Side-chain variants of a minibinder against a Lactobacillales helicase

A lone tryptophan, set on a strand near a valine and two arginines, marked the binding site on the target, a helicase from Lactobacillales. The rest of the site was formed mostly by loops that mixed acidic, polar and hydrophobic residues. Every structure and binding effect described here was computed, and none was measured.

Target sequence: MLNPAQFPAMSITTGGHTKDNLRQALDQAGIQCNAHADALFDDPRFTISPEPHAATVLFITVAELGLPKGANLPAIFAQAENSGLTLCPLELAVDLRLQWRDQGQSTNHDLHRHEAPQGAVTVASPVADPDPGQPKGYYLRNVGGQLWLRGYICDDEYIWQPADQFAFLSRK

Starting binder sequence: MTKKEREKVAKEISKLLNETDLLADKLPKAEAAIFFGIVYLIRKVFNRGDANDKELLELRKKAREAYKAIKKALQ

Co-folded model of the target and the binder:
Amino acid sequence: MLNPAQFPAMSITTGGHTKDNLRQALDQAGIQCNAHADALFDDPRFTISPEPHAATVLFITVAELGLPKGANLPAIFAQAENSGLTLCPLELAVDLRLQWRDQGQSTNHDLHRHEAPQGAVTVASPVADPDPGQPKGYYLRNVGGQLWLRGYICDDEYIWQPADQFAFLSRK
Amino acid sequence: MTKKEREKVAKEISKLLNETDLLADKLPKAEAAIFFGIVYLIRKVFNRGDANDKELLELRKKAREAYKAIKKALQ
């Protein structure tokens, strides 16, 4: 069982919206979506919680999860669940994007410049469509000040690296 | 290749892929998707961690080609 106090955390509110409301909020906030993110929105398996509720999101690397050599997506999710974490609904990823406006920019710059590299954060959501060509969930980036909600693809041969960061729910 | 030479090649591949990915965000969606797909395929093979010297140099060649192509597309 992982100790949630060891990892960066963010409290958010999720649920109680419609997909149209979420899309409008993203647009009004100037947040860009890629084609895979649009496909996830349109998927009928993207469901909306009827009531707003609080959630605690934890940011954990693949290595911190206990996979120091990396792993494929199913192994990462299994390890997280065995460690007392739960997966994030797709709706939660959108709410996290909307509520996480100060995400650090993605950069490959030398760390001595005092800007920590802030790569993409993959939001760990249950896979709705196992087809390798279909998006598996969202990932979040800040590219040059532009916030993105992006959908990603991967198959089970793709090895996520130890430094790749995921968002999971803290089990209450 | 020596261990140090392999590490230098691997670091260059990673840098090129990351930079190509970031540059793709400056392209129209359809064109960006092409580069995103290219970067994904190279990264998938690279991430397996089992390339021999010849395969690793081939990955660098492909990463360099993708980077050169996206730089040209942004001109």

The 75-residue binder met the target with two helices. On helix 1, D21, L22 and D25 faced the target strands that carried R141, V143, W148 and R150. On helix 2, K29 reached target C33 and D38, while Y40, K44, N47 and R48 lay along the target loop from C154 to Q161. Each variant was made from the current lead, initially the starting design, and compared with it.

1. The edit L to H at position 22 was strongly disfavored by the calculation. Binder L22, on helix 1, had rested against target V143, whereas the histidine variant could not be placed reliably on the target. A polar imidazole ring was probably a poor substitute for leucine against this small hydrophobic surface. L22 was kept.

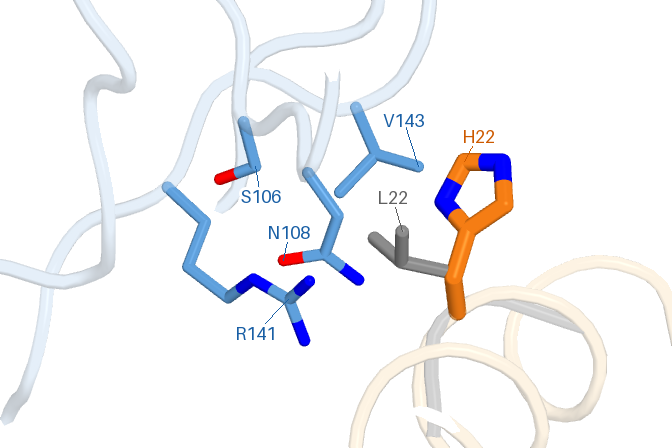
L to H at position 22, overlaid on the earlier design's pose, with the old side chain in gray, the new one in orange and target S106, N108, R141 and V143 in blue. Each close-up shows one of several predicted models, with close polar atoms joined by dashes; some don't hold up in repeat predictions, and the text doesn't count them.

2. With N to H at position 18, predicted affinity fell. Binder N18, on helix 1, had no consistent target partner in the starting design, and the position of the variant on the target was uncertain. The contacts therefore did not explain the loss, and the edit was dropped.

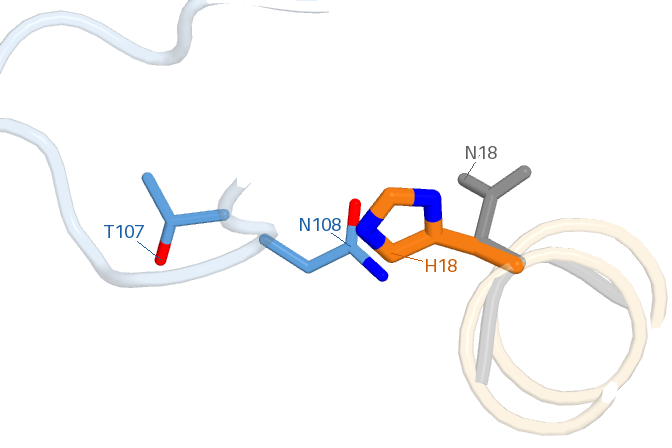
N to H at position 18, overlaid on the earlier design's pose near target T107 and N108.

3. The variant with N to F at position 47 was predicted to bind far worse. Binder N47, on helix 2, had lain against target I159 and Q161, hydrogen bonding to the backbone of I159 and, through its own backbone, to Q161. No dependable binding mode emerged with phenylalanine. Its ring is bulkier than an amide and cannot make the same hydrogen bonds, and either difference may have mattered. The starting design remained the current lead.

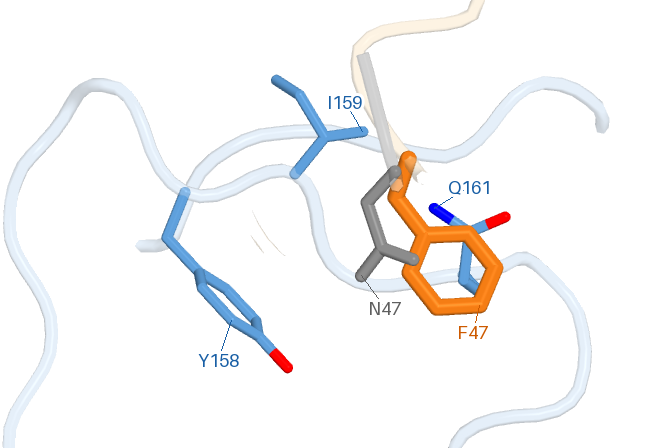
N to F at position 47, superimposed on the earlier design's pose beside target Y158, I159 and Q161.

4. With G to Y at position 37, predicted affinity rose. Glycine at this helix 2 position had made no lasting contact, while tyrosine leaned against target I153. Elsewhere, binder N47 gained a hydrogen bond to target Y158. The benefit may have come from covering the hydrophobic isoleucine, from replacing a flexible glycine within a helix, or from both. This variant became the current lead.

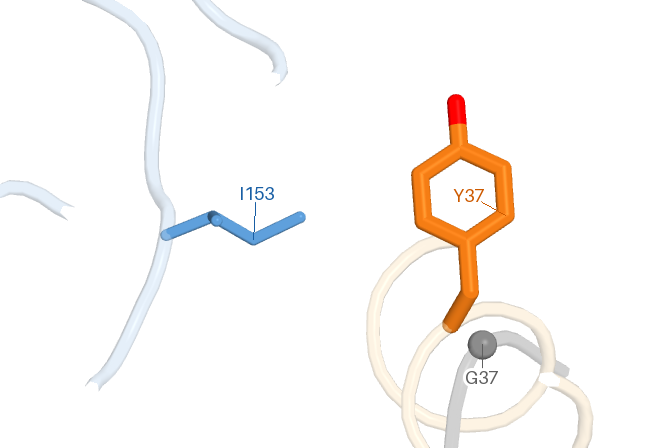
G to Y at position 37, shown with target I153.

5. The edit D to L at position 25 was expected to hurt binding severely. Binder D25, on helix 1, had sat against target W148 and formed a salt bridge with target R150. The leucine variant had no well-defined placement. Although leucine can suit a neighboring tryptophan, it cannot pair with arginine, which suggested that the charge mattered here. D25 was retained.

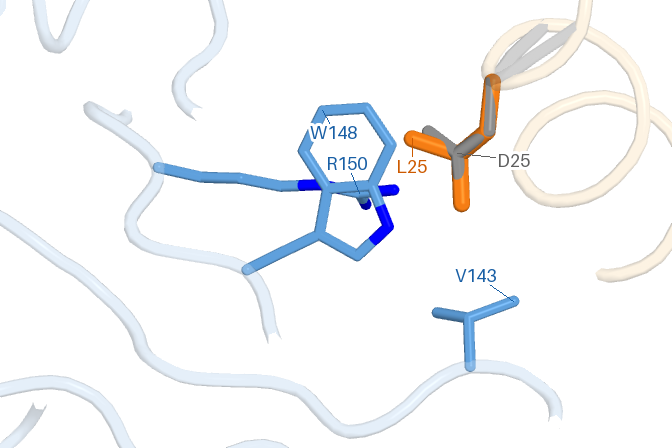
D to L at position 25, overlaid on the earlier design's pose with target V143, W148 and R150.

6. Changing D to W at position 25 lowered predicted affinity sharply. The aspartate's contacts with target W148 and R150 gave way to a complex too uncertain to interpret. An indole can in principle stack with either residue, but here it removed the negative charge and may also have been too large for the space. The current lead was unchanged.

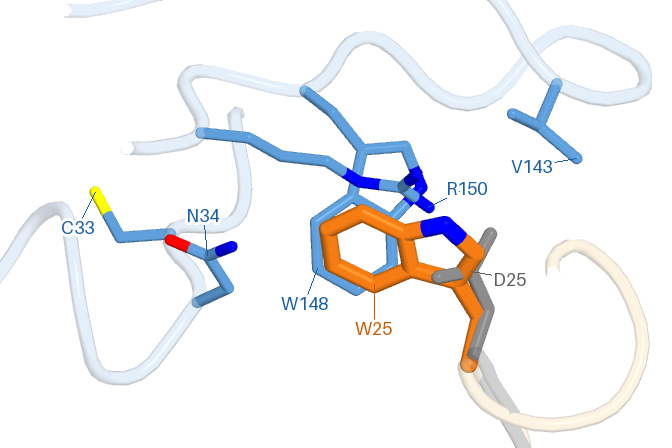
D to W at position 25, superimposed on the earlier design's pose among target C33, N34, V143, W148 and R150.

7. The edit D to E at position 25 was heavily disfavored by the calculation. Glutamate preserved the charge that had paired with target R150, yet the variant found no convincing fit to the target. Charge alone thus appeared insufficient. The extra methylene probably displaced the carboxylate from the spot that aspartate reached beside target W148 and R150, and the edit was not kept.

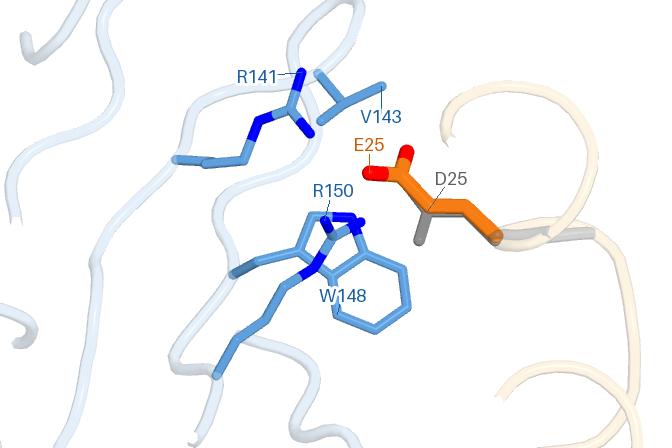
D to E at position 25, overlaid on the earlier design's pose with target R141, V143, W148 and R150.

8. The variant carrying N to T at position 47 was predicted to bind worse. Threonine touched target Y158 and kept the hydrogen bond from the binder backbone to target Q161. It lost the asparagine's hydrogen bonds to Y158 and the I159 backbone, along with its close fit against I159 and Q161. The shorter, branched side chain apparently could not reach the loop as the amide had, so N47 stayed.

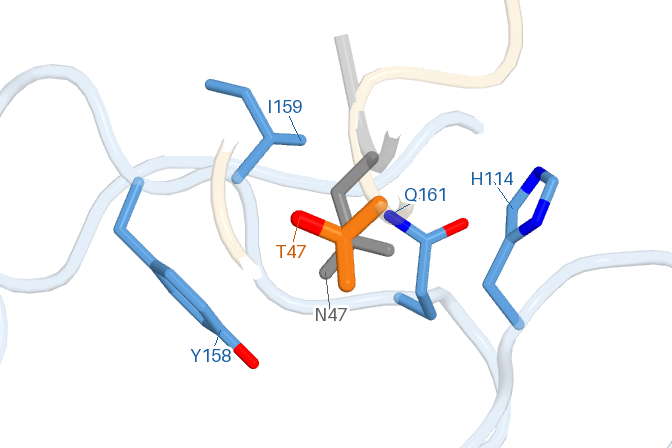
N to T at position 47, shown with target H114, Y158, I159 and Q161.

9. After the edit Y to H at position 40, predicted affinity fell steeply. In the current lead, Y40 on helix 2 had nestled among target I153, C154 and Y158 and hydrogen bonded to the backbone of target D155. The histidine variant could not be positioned with confidence. Its smaller ring probably covered less of the loop and lacked the reach of the tyrosine hydroxyl. Y40 was kept.

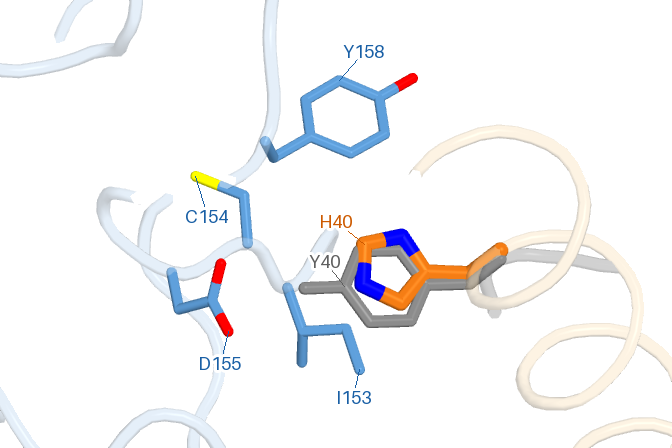
Y to H at position 40, superimposed on the earlier design's pose beside target I153, C154, D155 and Y158.

10. The edit D to N at position 25 was expected to hurt binding greatly. Asparagine nearly matched the aspartate in shape but could not form its salt bridge with target R150, and the modelled complex was unreliable. Together with the leucine, tryptophan and glutamate variants, this implied that the position needed both a negative charge and a short side chain. D25 again stayed.

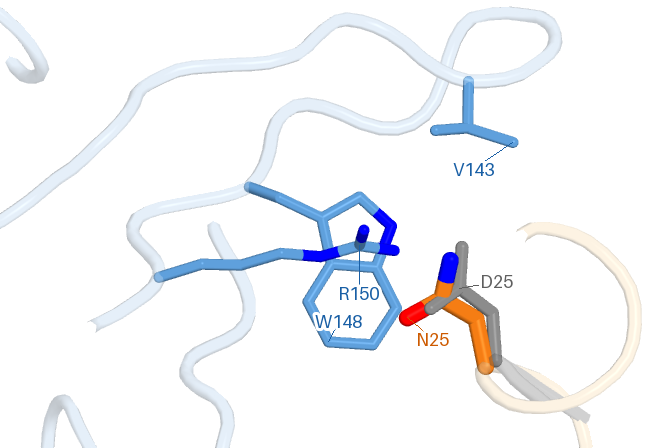
D to N at position 25, overlaid on the earlier design's pose near target V143, W148 and R150.

11. The calculation strongly disfavored K to Y at position 29. Binder K29, on helix 2, had formed a salt bridge with target D38 and a hydrogen bond to the backbone of target C33. With tyrosine, no clear binding arrangement was found. A flexible, positively charged lysine can serve a carboxylate and a backbone carbonyl together, which a rigid, neutral ring presumably could not. The edit was discarded.

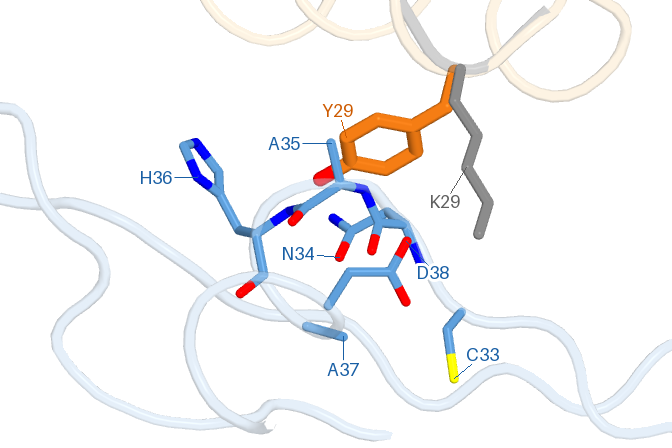
K to Y at position 29, superimposed on the earlier design's pose along target C33 to D38.

12. The variant with F to E at position 36 was predicted to bind far better. Binder F36, on helix 2, had only grazed target R150, whereas glutamate formed a salt bridge with it and a hydrogen bond to target N34. The binder also shifted on the target. Its D25 gained a salt bridge with target R141 and its K29 came against N34, while its D21 lost a salt bridge with R150. An acid likely complemented this basic patch better than a phenyl ring, although the shift may have contributed too. This variant, which also carried Y37, became the current lead.

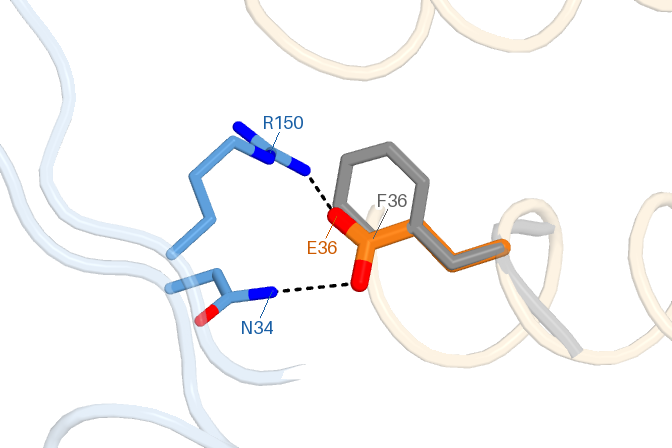
F to E at position 36, shown with target N34 and R150.

13. With K to F at position 44, predicted affinity dropped sharply. Binder K44, on helix 2, had stretched along target D155, E157 and Y158 and formed salt bridges with both acids. The placement of the phenylalanine variant was doubtful, plausibly because this acidic stretch of loop had lost a positive partner. K44 was retained.

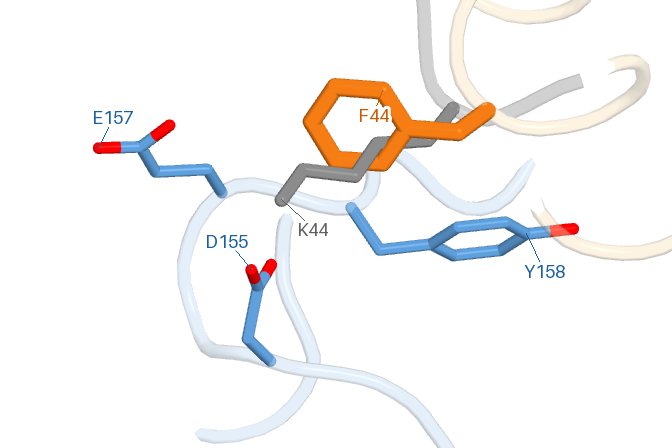
K to F at position 44, shown with target D155, E157 and Y158.

14. The edit Y to L at position 37 left predicted affinity about the same. Leucine only brushed target I153, against which tyrosine had rested more fully. Neither the aromatic ring nor close contact with I153 therefore seemed essential, and the earlier gain may have owed something to simply replacing glycine in the helix. The current lead kept Y37.

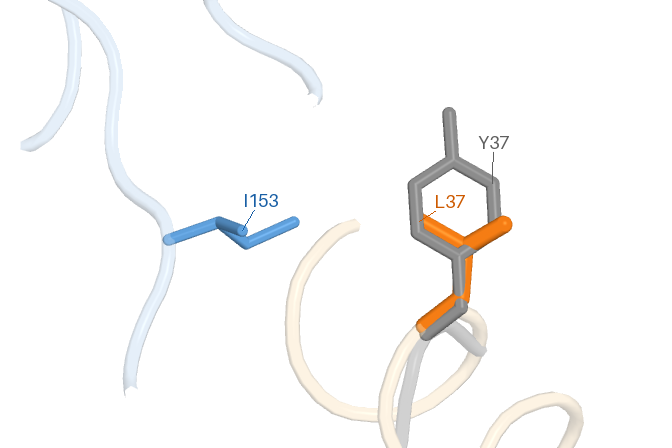
Y to L at position 37, shown beside target I153.

15. Changing K to L at position 44 was strongly disfavored by the calculation. Leucine still lay against target E157 and Y158, but the salt bridges with D155 and E157 were gone. The hydrogen bonds from binder E36 to target N34 and from binder N47 to target Y158 also disappeared, although binder D25 gained one to target W148. As with phenylalanine, hydrophobic bulk appeared unable to replace the positive charge, and the edit was dropped.

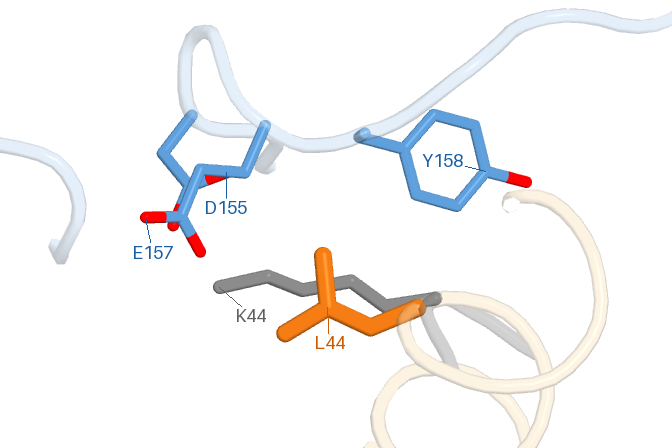
K to L at position 44, shown beside target D155, E157 and Y158.

The best design overall was variant 12, which combined G to Y at position 37 with F to E at position 36. It was predicted to bind far better than the starting design, and its interface was modelled with confidence. In that model, binder S14 and N18 also hydrogen bonded to the backbone of target E115, and binder R43 lay against target Y158.

Final binder sequence: MTKKEREKVAKEISKLLNETDLLADKLPKAEAAIFEYIVYLIRKVFNRGDANDKELLELRKKAREAYKAIKKALQ

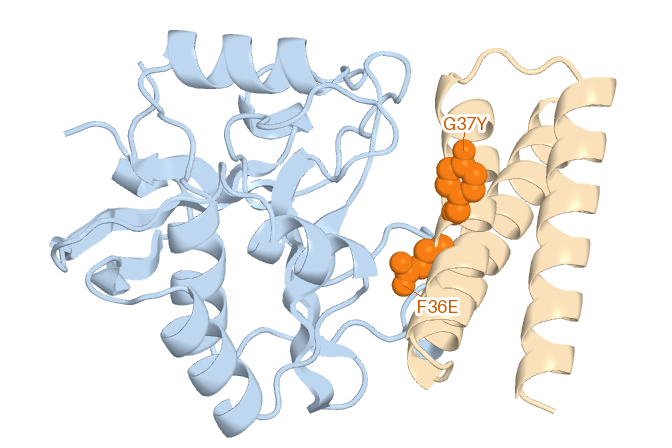
The whole final complex, with the target in pale blue, the binder in pale orange and the side chains that differ from the start, E36 and Y37, as orange spheres.

Taken together, the predictions favored a binder that matched the target's charges patch by patch. Target R141 and R150 were best met by acids, namely glutamate at binder position 36 and specifically aspartate at position 25, with the unvaried D21 alongside. Target D38 was best met by lysine at position 29, and target D155 and E157 by lysine at position 44.

Around these charge pairs, the predictions favored leucine at binder position 22 against target V143, and tyrosine at position 40 and asparagine at position 47 to fit the target loop and hydrogen bond to its backbone. Position 37 did better with tyrosine than with glycine and accepted leucine about equally. The changes to avoid, by the same calculations, were neutral side chains at positions 25, 29 and 44, a longer acid at position 25, histidine at positions 18, 22 and 40, and a bulky ring or short branched side chain at position 47.